Side-chain changes in a nanobody against a three-helix bundle protein

The target was a three-helix bundle dimerization domain-containing protein from Pseudonocardia.

Target sequence, possibly a single domain: MTQTTHQSAFDDAEDRQVAEQLRDTEARLLDQYDGRAGVTADQVTQVIASVRDRFADARIRSFLPILVERATRQELDA

Starting nanobody, numbered sequentially along the chain: QVQLQESGGGLVQAGDSLRLSCAASGRPISSLIMGWFRQAPGKEREFVAASSLSTYYADSVKGRFTISRNNAKNTVYLQMNSLKPEDTAVYYCVALDPVDVDSSLWNDKNFYWGQGTQVTVSS

Folding the sequences together gives this model.
């Protein structure tokens, strides 16, 4: 636990930045699709979750919010 | 293929501004995700900024750095204001073709990388 605590603190800081950027991305997508016919807030959230699973193994995790935004818009606009 | 060449690095004082340029060839940058990474001595390469449908910034540079594009010149820029000694690094331009990304194969090999330009910020 002690060694894990130090590794967890580093992992938490990096994960927190990416998680914050993903939350910001989700908020922008919800705003953009607000009131759009055939698209609900639940659908936007579910597509984001699916896209995040698609990129779960990305090594350059700092690009994850960028990839998620692009892929999510592609699915919602289809 | 995409080739990237950075320029505009140099030695500046803390508080100064500097604009980096990244000239791309081979593909229009309008079809690419463009970005900047940096690597300080003894540290791992670190994300700085990216331009896609939106712009993204590392927390350490938000409010000070701005990424932008000129599609006609096929060039991406990094405007760096209020520079600090901690910004000292080699800055790399990167490009990614999102249509070539396979989630099962996604890694740093999918990026096109420039050669880097040195930015040194003295106190």
């Amino acid at each position: 636990m002690t060694q894990t605590t130090h590794q967890s603190a580093f992992d938490d800081a990096e994960d927190r930045q990416v998680a914050e950027q993903l939350r910001d991305t989700e908020a922008r997508l919800l705003d953009q699709y607000d009131g759009r016919a055939g698209v609900t807030a639940d659908q936007v959230t579910q597509v984001i979750a699916s896209v995040r699973d698609r990129f779960a193994d990305a090594r350059i995790r700092s690009f994850l919010p960028i990839l998620v935004e692009r892929a999510t818009r592609q699915e919602l606009d289809a | 293929q995409v080739q990237l060449q950075e320029s505009g690095g140099g030695l500046v004082q803390a508080g100064d501004s500097l604009r980096l340029s990244c000239a791309a060839s081979g593909r229009p940058i309008s079809s690419l995700i463009m970005g900047w990474f940096r690597q300080a001595p003894g540290k791992e390469r670190e994300f700085v900024a990216a331009s896609s449908l939106s712009t993204y910034y590392a927390d350490s540079v938000k409010g000070r750095f701005t990424i932008s594009r000129n599609n006609a010149k096929n060039t991406v820029y990094l405007q760096m204001n209020s520079l600090k000694p901690e910004d000292t690094a080699v800055y790399y331009c990167v490009a990614l073709d999102p249509v070539d990304v396979d989630s099962s194969l996604w890694n740093d090999k999918n990026f096109y990388w420039g050669q880097g330009t040195q930015v040194t910020v003295s106190s």

All structures and effects described here were computed, and real binding may differ from these predictions.

The first trial, Trp106Leu in the nanobody's CDR3, was predicted to be neutral. Tryptophan had packed against target Ala58 and Leu67. The smaller leucine lay against target Ile60 and Leu67, and its backbone hydrogen-bonded to that of target Arg59 and Ile60, while binder Asp108 lost its salt bridge to Arg59. The starting sequence remained the template, the best design so far, on which each trial was built.

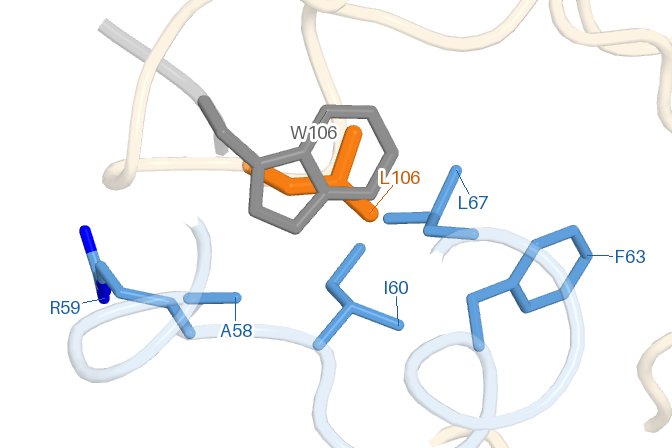
Trp106Leu beside target Arg59, Ile60 and Leu67, with the old side chain gray, the new one orange and target residues blue. Here and below, any dashes link polar atoms that lie close in one sampled model; only those that persist from model to model count as bonds in the text.

Asn107Ser, one position along, left predicted affinity about the same. Asparagine had rested on target Arg59, whereas the shorter serine made no lasting contact, and binder Asp108 drew away from target Ile60. Neither contact seemed essential, and the template stood.

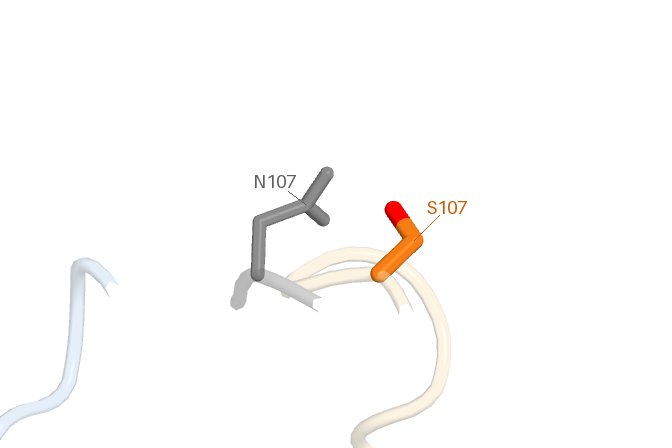
Asn107Ser, with the old binder overlaid on the new pose and no target residue near enough to draw.

Asp108Glu was predicted to be neutral and was not kept. Glutamate preserved the negative charge and the packing on target Ile60, but not the salt bridge to target Arg59. That ion pair apparently contributed little, as is common when water competes for the charges.

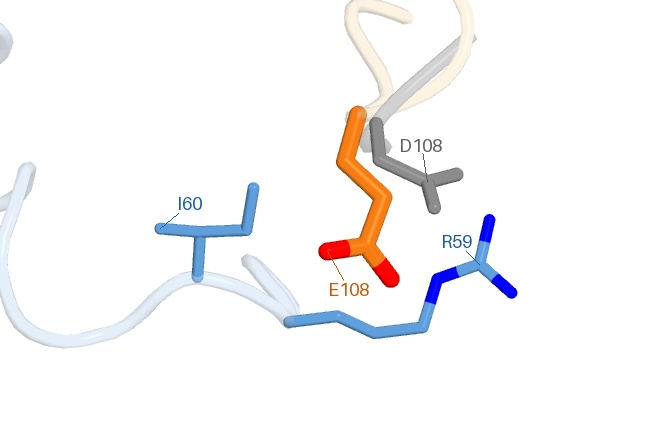
Asp108Glu with target Arg59 and Ile60.

With Tyr56Pro in CDR2, predicted affinity was lower, and the change was dropped. Tyrosine had packed on target Pro65 and Ile66 and hydrogen-bonded to Arg28, Glu69 and the backbone of Pro65. The proline variant could not be placed reliably on the target. Proline lacks both the aromatic ring and the hydroxyl, and it constrains the backbone, any of which could have mattered.

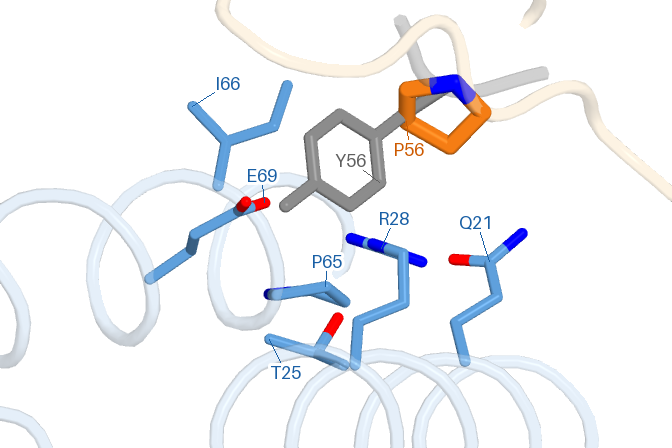
Tyr56Pro with target Arg28, Pro65, Ile66 and Glu69.

Leu53Met, also in CDR2, was neutral in the prediction. Leucine had touched target Glu69 and Arg73, and the more flexible methionine retained only Arg73. Binder Tyr56 gained a hydrogen bond to target Thr25, but with no net benefit the template was unchanged.

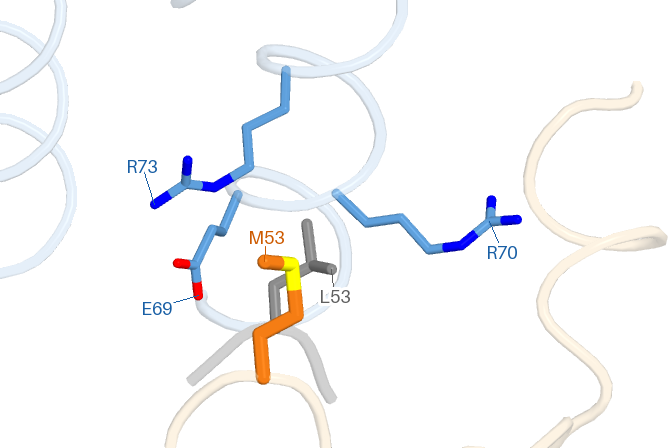
Leu53Met with target Glu69 and Arg73.

Ser52Tyr was predicted to be deleterious and was discarded. Serine had only grazed target Ile66, while tyrosine packed on both Ile66 and Arg70. Binder Tyr56 again reached target Thr25, and binder Ala50 lost Ile66. The contacts did not clearly explain the decline, although the ring may have been too bulky for this part of CDR2.

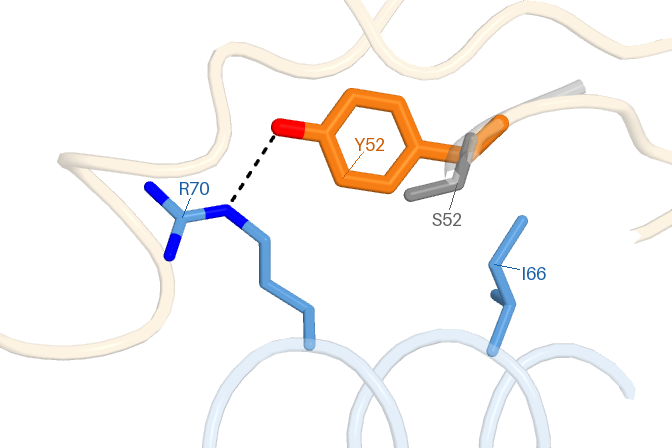
Ser52Tyr with target Ile66 and Arg70.

Together, Tyr56His and Asp108Asn gave lower predicted affinity, so neither was retained. Histidine kept the packing on target Ile66 and the hydrogen bond to Glu69, but lost Arg28 and Pro65. Asn108 merely rested on target Arg59, without the salt bridge or the Ile60 contact, and binder Phe47 picked up Ile66. Since that bridge had been dispensable earlier, histidine's shorter reach was the likelier cause, though it was not tested alone.

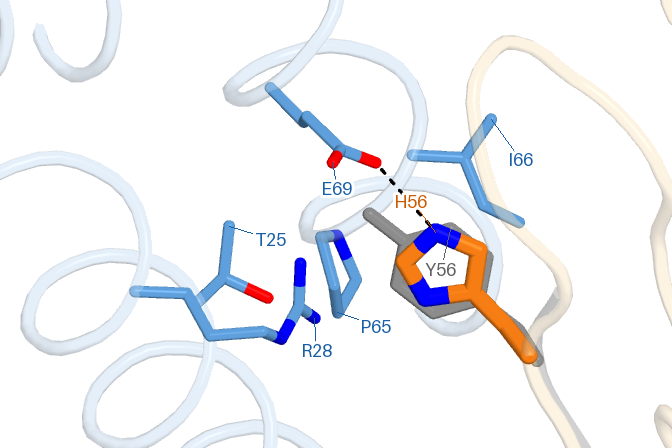
Tyr56His with target Arg28, Pro65, Ile66 and Glu69.

Ser103Asn in CDR3 was predicted to be neutral. Serine had just brushed target Arg54, and asparagine found no stable partner, suggesting a position at the margin of the interface. The bond from binder Tyr56 to target Thr25 reappeared, and the template stayed as it was.

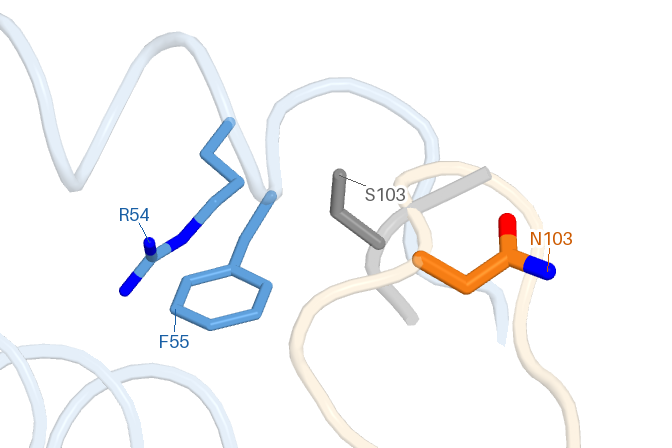
Ser103Asn with target Arg54 and Phe55.

The next trial combined Ser52Asp with Pro98Tyr, and predicted affinity was higher. Where serine had hardly met the target, Asp52 packed on Ile66 and formed a salt bridge with Arg70. In CDR3, Tyr98 kept proline's contact with target Arg70 and added packing and a hydrogen bond to Gln74. Binder Tyr56 gained target Gln21 and Thr25, while binder Ala50 lost Ile66. A carboxylate and an aromatic ring plausibly suited the charged tip and long stem of Arg70, but their contributions could not be separated. Both changes entered the template.

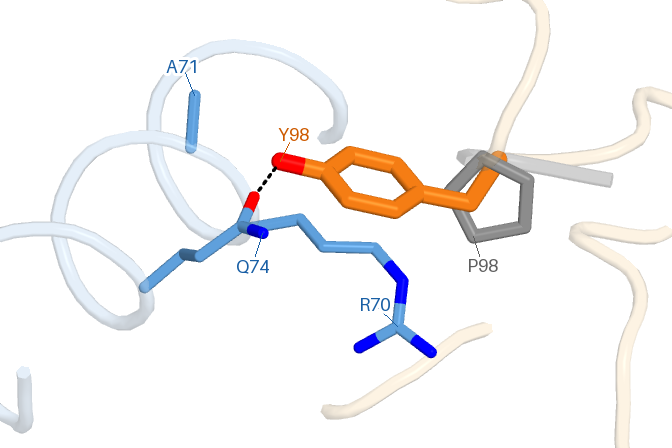
Pro98Tyr with target Arg70, Ala71 and Gln74.

Ser51Ala with Phe111Asn was predicted to be deleterious, and the pair was set aside. Position 51 in CDR2 barely reached target Ile66 with either residue. In CDR3, Phe111 had covered target Ile60 and Phe63, but asparagine held only Ile60. Binder Phe47 also lost Phe63, and binder Asp59 lost target Gln17. Placing a small polar amide against this hydrophobic patch probably did the damage, although the changes were not separated.

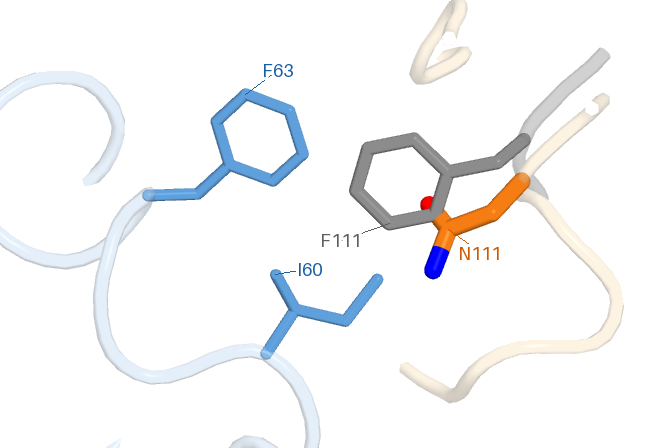
Phe111Asn with target Ile60 and Phe63.

Gly35Leu, at the end of CDR1, made predicted affinity much lower and was rejected. Glycine had made no regular contact. Leucine reached target Phe63, but binder Ile33 and Phe47 lost that ring, and binder Phe37 lost target Ile60. The absence of a side chain had apparently left room for Phe63 to settle among its neighbors.

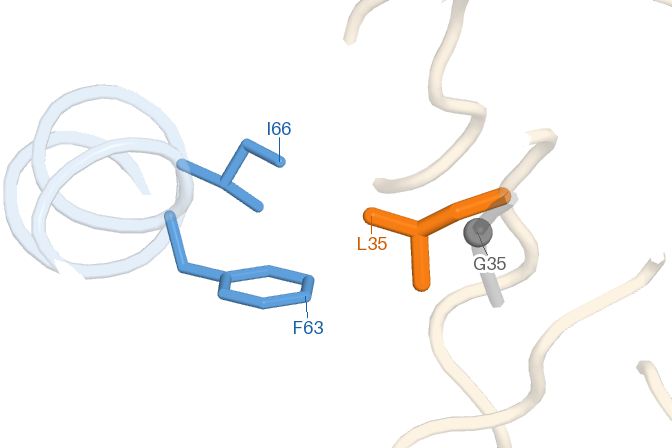
Gly35Leu with target Phe63 and Ile66.

Ile33His together with Phe111Leu was predicted to be strongly deleterious. In CDR1, Ile33 had packed on target Phe63 and Ile66, whereas the more polar histidine met Leu67 and Arg70 instead. Leu111 kept target Ile60 but also let go of Phe63. Binder Trp106 gained Ile60, and binder Val101 lost target Phe55. Neither change could be blamed alone, but both uncovered Phe63, again pointing to its importance. The template was kept.

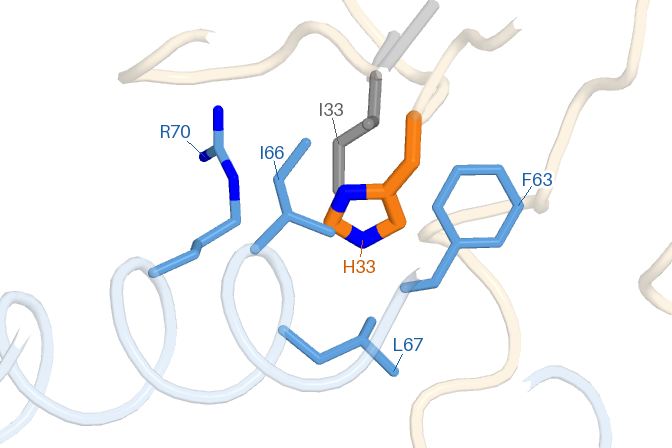
Ile33His with target Phe63, Ile66, Leu67 and Arg70.

For Ser103Glu with Trp106Arg, predicted affinity was essentially unchanged, and neither was adopted. Glutamate gave up serine's faint contacts with target Arg54 and Phe55. Arginine lost tryptophan's packing on target Ala58 and only skimmed Asp57 and Arg59. Binder Leu105 moved onto target Leu67, perhaps compensating, and neither new charge found a salt bridge.

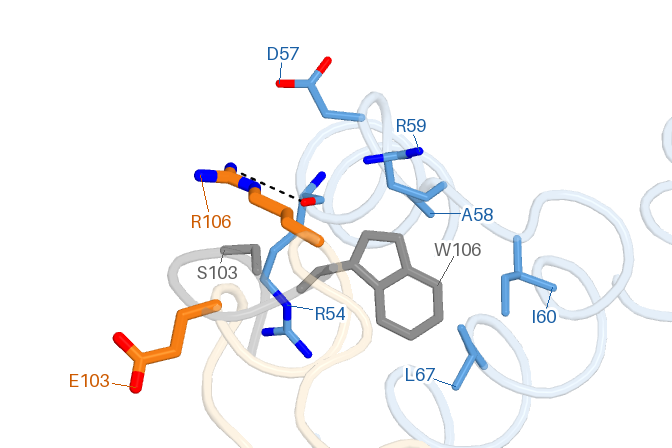
Trp106Arg and Ser103Glu with target Arg54, Asp57, Ala58 and Arg59.

Trp106Leu, tried again with Asp52 and Tyr98 present, was predicted to be beneficial and joined the template. Tryptophan had packed only on target Ala58. Leucine fitted against Ala58, Ile60 and Leu67 and again made backbone hydrogen bonds with target Arg59 and Ile60. This time binder Tyr98 also settled onto target Leu67 and Ala71. Proline had occupied position 98 in the first trial, so the benefit of leucine may have depended on the tyrosine.

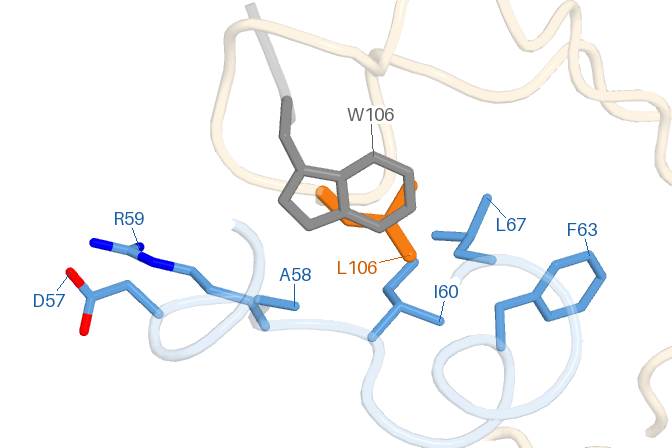
Trp106Leu with target Ala58, Arg59, Ile60 and Leu67.

Leu53Val gave higher predicted affinity and was carried forward. In this template leucine had packed on target Arg70 and Arg73, and valine touched Arg73 alone. The contacts did not account for the gain, though a compact side chain may have been easier to accommodate beside the arginines.

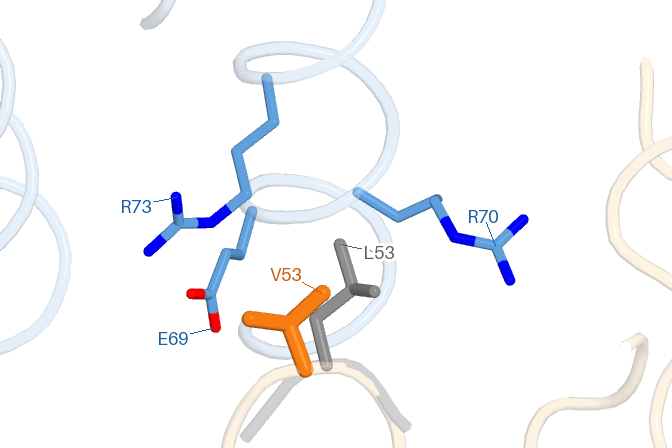
Leu53Val with target Arg70 and Arg73.

Ala50Val in CDR2 was predicted to be deleterious, so alanine stayed. Valine added target Ile66 to alanine's contact with Phe63. However, binder Val53 lost target Arg73, and binder Tyr56 lost its hydrogen bond to the backbone of target Pro65. The extra bulk seemed to nudge the rest of CDR2 out of place.

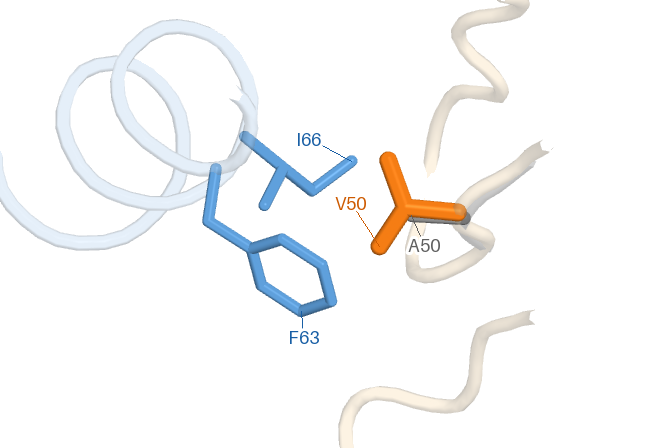
Ala50Val with target Phe63 and Ile66.

Leu105Met with Asp108Trp, both in CDR3, was predicted to be neutral. Methionine traded leucine's packing on target Asp57 for glancing contacts with Asp57 and Arg59. Tryptophan packed on target Ile60, which aspartate had by now scarcely reached, and binder Tyr98 regained target Gln74. Gains and losses may have balanced, and the template was left alone.

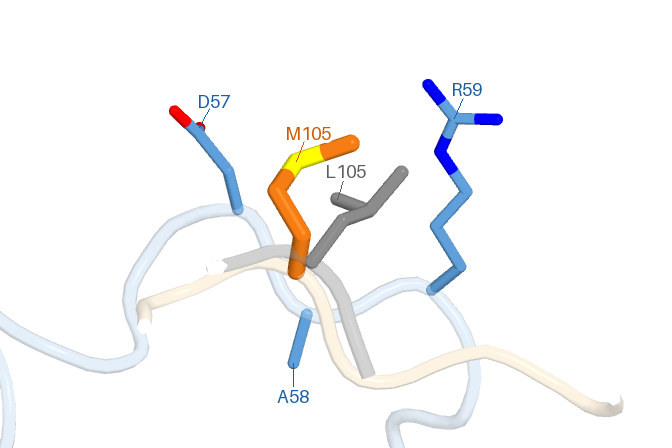
Leu105Met with target Asp57, Ala58 and Arg59.

Ser54Glu in CDR2 resulted in lower predicted affinity and was not kept. The serine hydroxyl, which can both donate and accept, had hydrogen-bonded to target Arg28 and Glu69. Glutamate touched both without those bonds and brought its negative charge close to Glu69, where repulsion probably added to the loss.

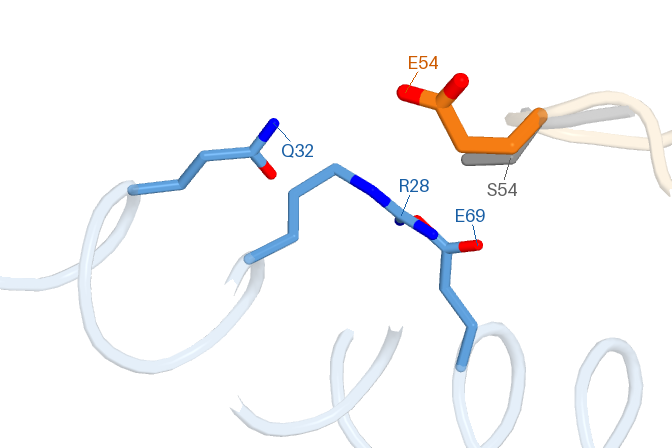
Ser54Glu with target Arg28 and Glu69.

The best design carried Ser52Asp, Leu53Val, Pro98Tyr and Trp106Leu. Its predicted affinity was much higher than that of the starting nanobody, and its interface was modelled with confidence.

Final sequence: QVQLQESGGGLVQAGDSLRLSCAASGRPISSLIMGWFRQAPGKEREFVAASDVSTYYADSVKGRFTISRNNAKNTVYLQMNSLKPEDTAVYYCVALDYVDVDSSLLNDKNFYWGQGTQVTVSS

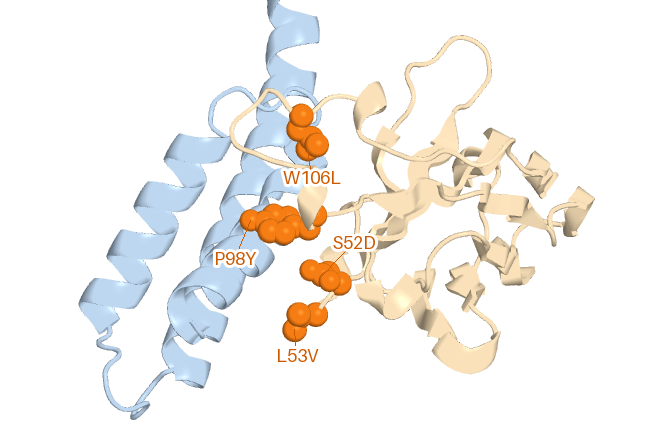
The final complex, with the target pale blue, the binder pale orange and the changed side chains as orange spheres.

The predictions favored, above all, a close hydrophobic fit around target Ile60, Phe63 and Ile66. Binder Ile33, Phe37, Phe47, Leu96 and Phe111 supplied it, while Gly35 and Ala50 appeared to need to stay small. Beside this core, binder Tyr56 combined ring packing on target Pro65 and Ile66 with hydrogen bonds to Thr25, Arg28 and Glu69, and a small hydroxyl at binder position 54 suited the same arginine and glutamate.

Around target Arg70, the favored combination was binder Asp52 with Tyr98, the latter also covering target Leu67 and Ala71 and finally hydrogen-bonding to Arg54. With these in place, the predictions preferred valine at binder position 53 and leucine at 106, whose backbone paired with the target loop at Arg59 and Ile60. Binder positions 103, 105, 107 and 108 appeared tolerant of the changes tried. The predictions disfavored added bulk at binder positions 35, 50 and 52, replacement of Tyr56, a negative charge at 54, and changes that stripped the packing from target Phe63.